# Editing a nanobody against a MarR family regulator

The target is a MarR family transcriptional regulator from Amycolatopsis. The binding site lies mainly on its helices, with some loop and strand residues contributing.

Target sequence: MSSERAELVERILGGSRALSTETVMFHTAIAEQGGLSVVESKVADYLARFGPQTPKALSQLSGLAPASITALIDRLVGKGVVARKPHPEDRRKVLIEIDAGMMAAAAPMWDHLVKSVREACERYTEGELETVLRFLADVTAITHESTEMITHGNR

The binder is a 118-residue nanobody, numbered sequentially rather than by an antibody scheme.

Starting sequence: QVQLVESGGGLVQPGGSLRLSCVDSRSSSFVLQWNWYRQAPGKERELVAALDIVKRTLYADSVKGRFTISRDNAKNTVYLQMRDLKPEDTAVYYCNLGFDFPFGKSPWGQGTQVTVSS

Predicted starting complex, target first:
Amino acid sequence: MSSERAELVERILGGSRALSTETVMFHTAIAEQGGLSVVESKVADYLARFGPQTPKALSQLSGLAPASITALIDRLVGKGVVARKPHPEDRRKVLIEIDAGMMAAAAPMWDHLVKSVREACERYTEGELETVLRFLADVTAITHESTEMITHGNR
Amino acid sequence: QVQLVESGGGLVQPGGSLRLSCVDSRSSSFVLQWNWYRQAPGKERELVAALDIVKRTLYADSVKGRFTISRDNAKNTVYLQMRDLKPEDTAVYYCNLGFDFPFGKSPWGQGTQVTVSS
Repeated sequence: MSSERAELVERILGGSRALSTETVMFHTAIAEQGGLSVVESKVADYLARFGPQTPKALSQLSGLAPASITALIDRLVGKGVVARKPHPEDRRKVLIEIDAGMMAAAAPMWDHLVKSVREACERYTEGELETVLRFLADVTAITHESTEMITHGNR
Repeated sequence: QVQLVESGGGLVQPGGSLRLSCVDSRSSSFVLQWNWYRQAPGKERELVAALDIVKRTLYADSVKGRFTISRDNAKNTVYLQMRDLKPEDTAVYYCNLGFDFPFGKSPWGQGTQVTVSS
């Protein structure tokens, strides 16, 4: 491996760490603006990404026990972040849905990031963007696997 | 523009199986997240299964244990393996990319019809 290549790889590792720090800071700021805890923000994010979910599905996604997820949903309802609605297939069950008004109110907080990233991408060729996408996929998978090794394979 | 093509639907008896496929027609792109939705007559579209880049899966309660989502990165294709099909599974099935909020919305394709009847 050339010294130039080794230096680039080291810079990529450092850049990945710097990006991770700023991503955490950004999500923390979003949560603070909404008056949400970290866990509440995680659940809201799941609902925004995946649409309406049962409390059972949210318990599985979040890793929270059923009593804890129920209490968290109650807090989110009280904050106007989510609503309970009847399950279309079983009226005894409920779906938790993110509030459309809250989503519309939160969207502007993302505007500068989304616009700026799109503008930054205009400075790259299509081939360069595909390379970046592959790298992001690789690092995401590597980070997930490394986390799993810490939480499940290392006691 | 992303163009997603679903296939593999058909008519099947209760208890039968089908495997749906969805391909992104642009072979050079990576898909970071796949979703399967379905829409029965007179109902809203509902999420059936999701698979993200780190292989986390989400299933609707009504299909959990019967349906399996998977992907083949080399073919840029996602699959929905459906087993023990029930009349309630009758719907048009759509795939999409999970880039809605805060980004944009993935377009919907024409879907693939699954009909479960005796």

All structures and outcomes here are computed from modelled interfaces, not measured. Each design is built from and compared with the reference, the best design so far, which is initially the starting nanobody.

## F30V

What happens when binder Phe30, in CDR1, shrinks to valine?

The design ranks better and becomes the reference. Valine keeps the ring's contacts with target Leu133 and Arg134 and adds Ala137, which binder Leu32 now reaches too. A compact hydrophobic side chain probably lets the loop settle closer to this helix.

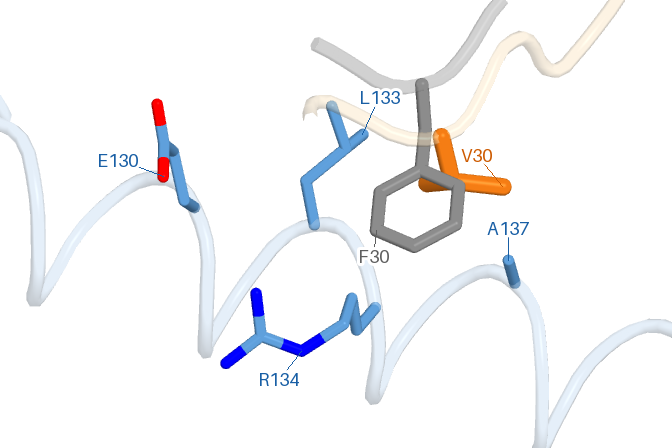
F30V beside target Glu130, Leu133, Arg134 and Ala137, with the old side chain gray, the new one orange and the target's residues blue. Dashes in these pictures mark polar contacts in a single prediction; the discussion ignores those that don't recur across predictions.

## L32I and F103L

How does the binder fare with isoleucine at CDR1 position 32 and leucine at CDR3 position 103?

Predicted affinity is about the same, so the reference stays. Leu32 lies against target Leu133 and Ala137, whereas Ile32 only grazes Leu133. Binder Ile53 picks up Ala137, perhaps compensating. Leu103 meets target Val114 as phenylalanine does, suggesting that this contact needs no ring.

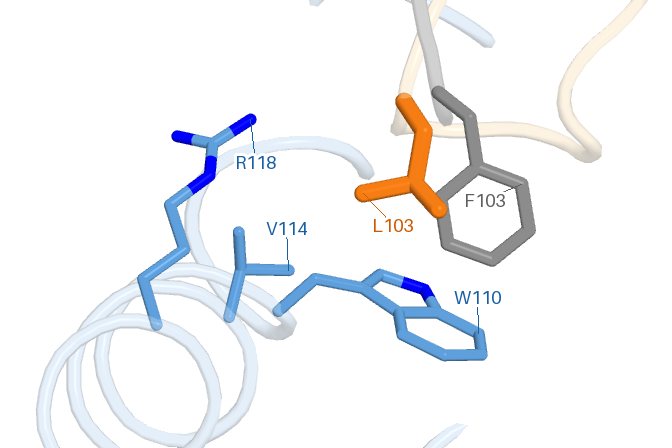
F103L with target Trp110, Val114 and Arg118.

## Q33R, R56K and L58V

What comes of putting arginine into CDR1 and both lysine and valine into CDR2?

The design ranks level with the reference and is not kept. Arg33 retains glutamine's contact with target Phe50 and hydrogen-bonds to the backbone of target Arg49, but brings two positive charges together. Lys56 loses arginine's hydrogen bond to target His144. Val58 keeps target Phe50 while trading Gln53 and Leu61 for Tyr46. Gains and losses may cancel.

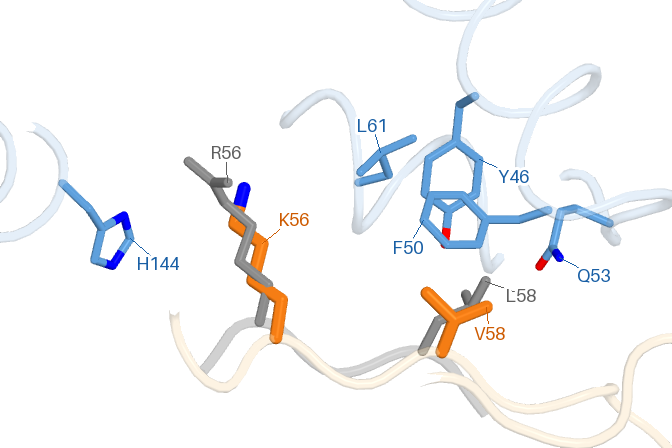
L58V and R56K with target Tyr46, Phe50, Gln53, Leu61 and His144.

## I53F

How does phenylalanine compare with isoleucine at CDR2 position 53?

Predicted affinity is lower, and isoleucine stays. Ile53 rests on target Thr140, while the ring also touches Ala137 and Ala141. The added contacts do not explain the loss, though a rigid ring may sit awkwardly against this helix.

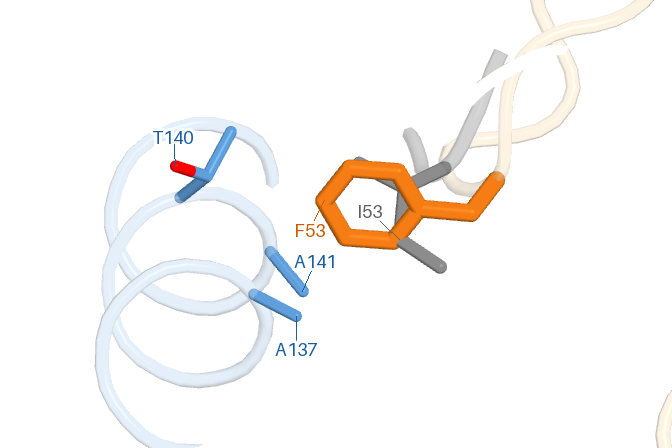
I53F with target Ala137, Thr140 and Ala141.

## L58F

And what does the same ring do at CDR2 position 58?

The ranking hardly moves, leaving the reference in place. Leucine touches target Phe50, Gln53 and Leu61, and phenylalanine keeps only Phe50. The other contacts appear dispensable, or the larger surface of the ring makes up for them.

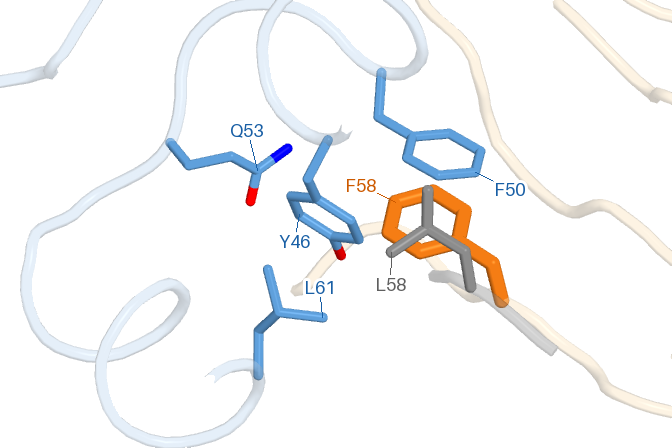
L58F with target Tyr46, Phe50, Gln53 and Leu61.

## V30R and L32Y

What if CDR1 carries arginine at 30 and tyrosine at 32?

This design ranks worse and is dropped. Val30 and Leu32 both cover target Leu133 and Ala137, but Arg30 merely brushes Arg134 and Tyr32 finds no stable partner. Farther away, binder Leu58 loses target Leu61 and binder Lys64 loses its hydrogen bond to target Gln60, although binder Ile53 gains Ala137. Large, more polar side chains probably suit the hydrophobic patch poorly, but neither edit can be blamed alone.

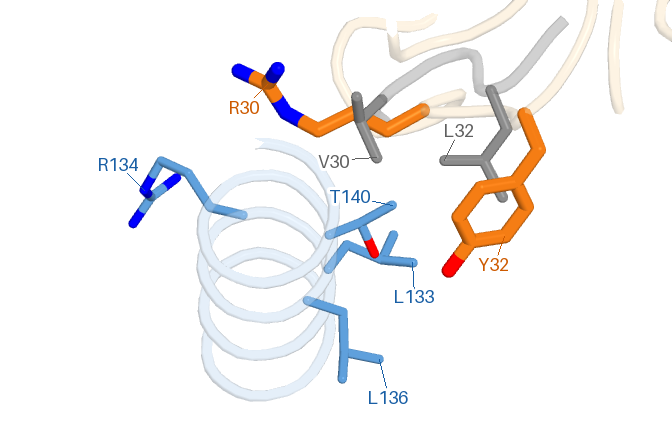
V30R and L32Y with target Leu133, Arg134, Leu136 and Thr140, the old binder laid onto the new pose.

## L58K and F101I

What follows from lysine at CDR2 position 58 and isoleucine at CDR3 position 101?

Predicted affinity is far lower, and the reference stands. In the reference, Leu58 meets target Phe50, Gln53 and Leu61, and Phe101 meets target Met103 and Ala107. The variant cannot be placed reliably, so its contacts are unknown. A charge beside hydrophobic residues, the loss of the ring, or both could be responsible.

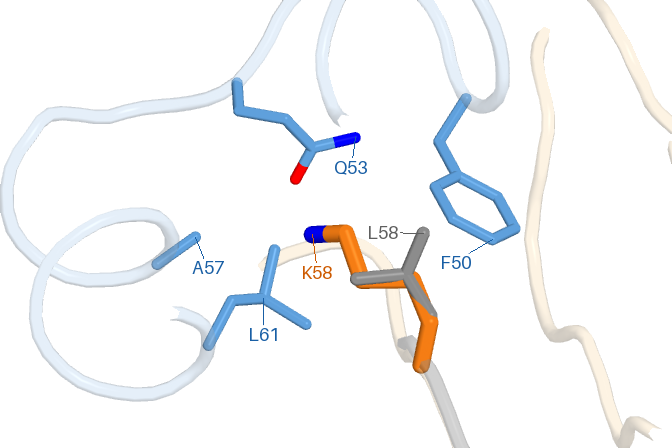
L58K with target Phe50, Gln53, Ala57 and Leu61, the variant laid onto the earlier design's pose.

## L32M and L58I

Where does the design land when these CDR1 and CDR2 leucines become methionine and isoleucine?

It ranks better, and both edits enter the reference. Met32 keeps target Leu133 and Ala137, while Ile58 keeps target Phe50 and Leu61 and lets go of Gln53. No new contact accounts for the gain. A subtler improvement in hydrophobic fit is plausible at either position.

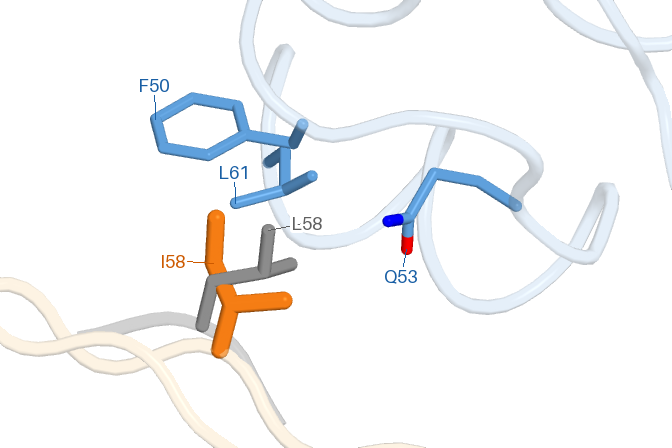
L58I with target Phe50, Gln53 and Leu61.

## I58S

What does a small polar serine do at position 58?

Predicted affinity is essentially unchanged, so Ile58 remains. Serine still touches target Phe50 and exchanges the Leu61 contact for a hydrogen bond to Gln53. Target Arg49 gains a salt bridge with binder Asp52 but also comes near the positive binder Arg56. Polar interactions seem able to replace some hydrophobic contact here.

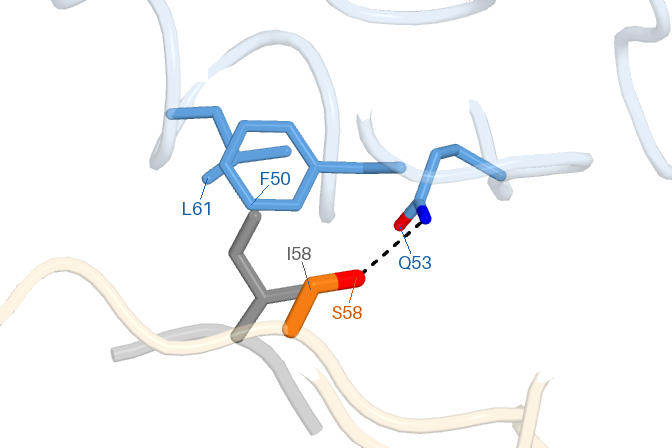
I58S with target Phe50, Gln53 and Leu61.

## S29G, A50F and K105S

How do glycine in CDR1, phenylalanine in CDR2 and serine in CDR3 perform together?

They rank about even with the reference and are set aside. Gly29 loses serine's hydrogen bond to target Glu130. Binder position 50 touches target Phe50 as either alanine or phenylalanine, and neither residue at 105 has a steady partner. Elsewhere, binder Tyr59 gains a backbone hydrogen bond to target Gln53, binder Asp61 swaps its salt bridge with target Lys93 for contact with Leu95, and binder Phe101 loses target Met103. These shifts may offset one another.

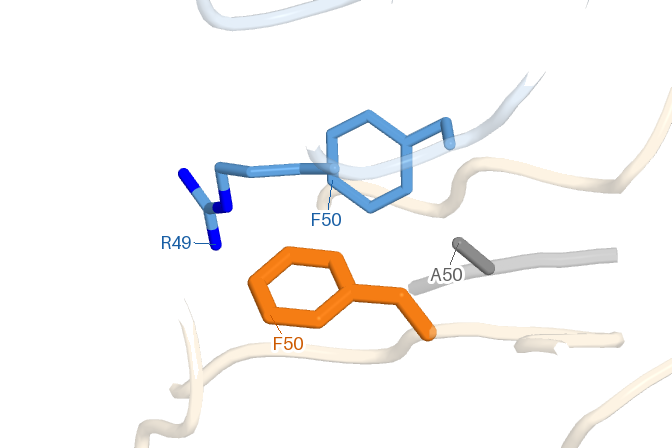
A50F with target Arg49 and Phe50.

## V54F

What is the effect of enlarging CDR2 Val54 to phenylalanine?

The design ranks far worse and is discarded. Valine sits against target Thr140 and His144, whereas the variant yields no dependable binding arrangement. With only one edit made, the likely explanation is too little room for a ring.

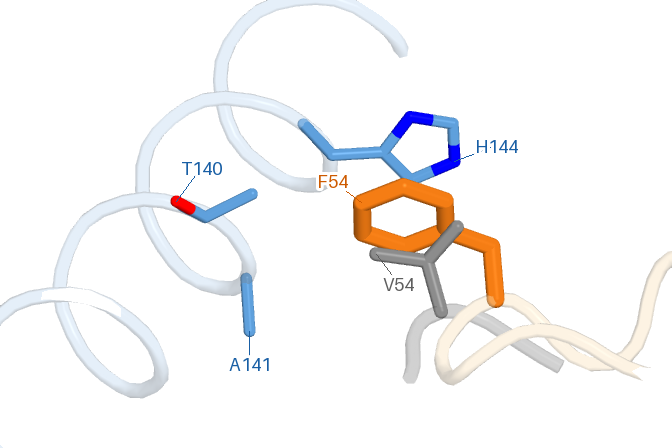
V54F with target Thr140, Ala141 and His144.

## S29G, V30Y and M32L

What happens when CDR1 takes glycine, tyrosine and leucine together?

Predicted affinity is lower, and none is carried forward. Gly29 again gives up the hydrogen bond to target Glu130. Tyr30 keeps valine's partners, target Leu133 and Arg134, and Leu32 keeps methionine's, Leu133 and Ala137. Since S29G also appears in a design that ranks level, the ring or the loss of methionine may matter more, though neither is isolated.

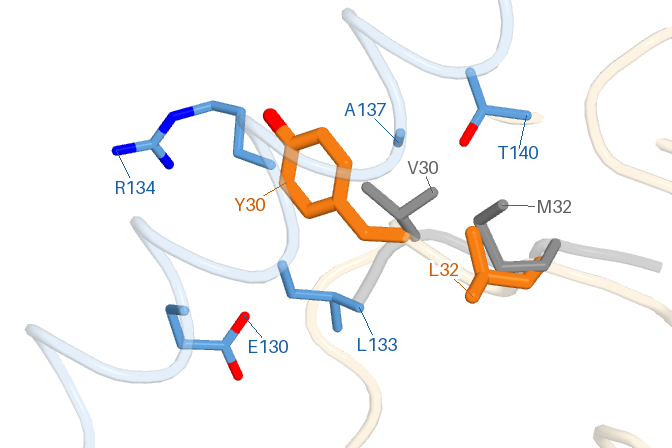
V30Y and M32L with target Glu130, Leu133, Arg134, Ala137 and Thr140.

## V30Y, I58Q and F101I

How does Tyr30 fare alongside glutamine at 58 and isoleucine at 101?

The combination ranks worse, so the reference holds. Tyr30 adds target Ala137 to valine's contacts, and binder Ile53 reaches it too. Gln58, like serine, keeps target Phe50 and trades Leu61 for a hydrogen bond to Gln53. Ile101 loses the ring's hold on target Ala48, Met103 and Ala107. The links from binder Ser29 to target Glu130 and binder Asp61 to target Lys93 also disappear. Both designs containing F101I rank worse, as do both containing V30Y, so either edit may contribute.

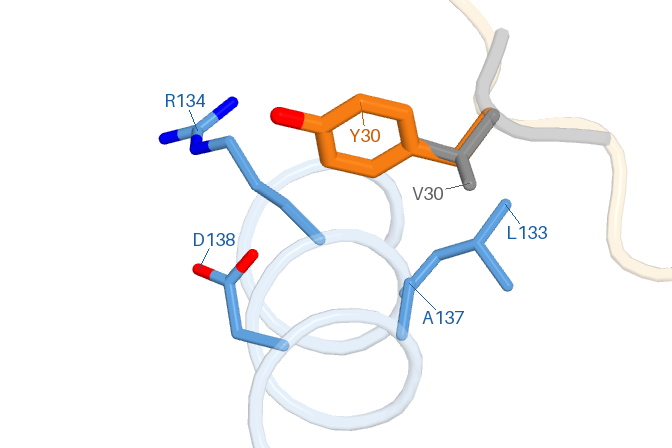
V30Y with target Leu133, Arg134, Ala137 and Asp138.

## A50F, F99S and F103Q

What results when CDR2 gains a phenylalanine and CDR3 exchanges two for serine and glutamine?

Predicted affinity is higher, making this the new reference. Binder position 50 still touches target Phe50, and position 99 has no lasting contact before or after. Phe103 lies against target Trp110 and Val114. Gln103 keeps Val114 and hydrogen-bonds to target Asp111, to the backbone of Ala107 and, through its own backbone, to Arg118.

Binder Met32 gains target Leu136, binder Ile53 gains target Ala137, and the backbone of binder Tyr59 bonds to target Gln53. Binder Phe101 loses target Met103 and Ala107, and binder Asp61 loses its salt bridge to target Lys93. Glutamine's amide, able to donate and accept hydrogen bonds, is a plausible source of the gain, but the credit cannot be divided among the edits.

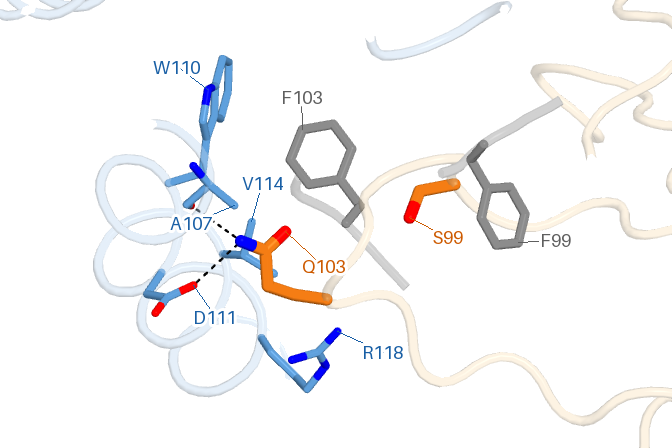
F103Q and F99S with target Ala107, Trp110, Asp111, Val114 and Arg118.

## Y59H and G104F

What do histidine at CDR2 position 59 and phenylalanine at CDR3 position 104 bring?

The design ranks worse and is not adopted. His59 only skims target Gln53, losing Tyr59's backbone hydrogen bond, and position 104 scarcely reaches target Arg118 either way. Binder Gln103 loses its backbone bond to Arg118, and binder Met32 loses target Leu136. Binder Asp100 gains contact with target Arg49 and binder Lys105 moves away from the like charge of Arg118, apparently without compensating. Replacing a flexible glycine may reshape CDR3, though either edit could be responsible.

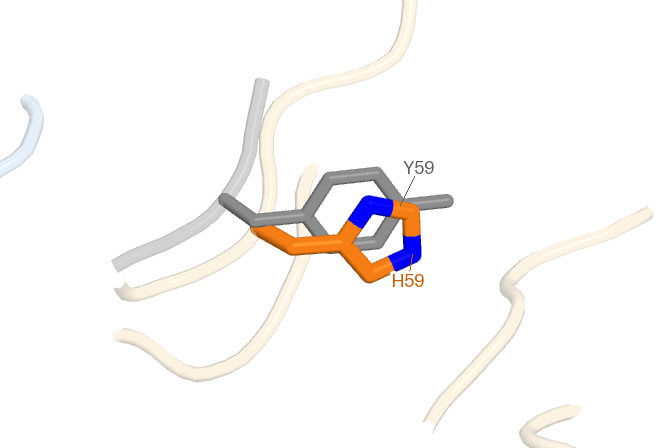
Y59H, with no target residue close enough to be drawn.

## What this target wants from a binder

The best design overall carries F30V, L32M, A50F, L58I, F99S and F103Q. It ranks far better than the start, and its interface is predicted with confidence.

Final sequence: QVQLVESGGGLVQPGGSLRLSCVDSRSSSVVMQWNWYRQAPGKERELVAFLDIVKRTIYADSVKGRFTISRDNAKNTVYLQMRDLKPEDTAVYYCNLGSDFPQGKSPWGQGTQVTVSS

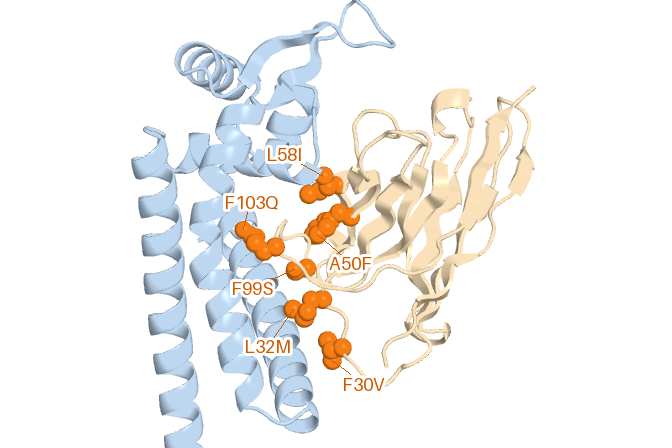
The final complex, with the target pale blue, the binder pale orange and side chains that differ from the start as orange spheres.

Along the target helix from Leu133 to His144, the predictions favor nonaromatic hydrophobic binder residues: Val30, Met32, Ile53 and Val54. Phenylalanine ranks worse at 30 and 53, and far worse at 54, even where it adds contacts.

Around target Phe50, the favored design places binder Leu47, Phe50 and Ile58, with the backbone of binder Tyr59 bonding to target Gln53. Position 58 tolerates varied sizes and even serine, while lysine there remains suspect.

In CDR3, the predictions favor keeping Phe101, which ends up against target Trp110 and Val114, alongside Gln103, whose amide suits target Asp111 and the nearby backbone. Binder Asp100 adds a salt bridge to target Arg49. On the weaker evidence of combined edits, they also favor keeping Tyr59 and Gly104 and avoiding arginine or tyrosine at 30 and tyrosine at 32.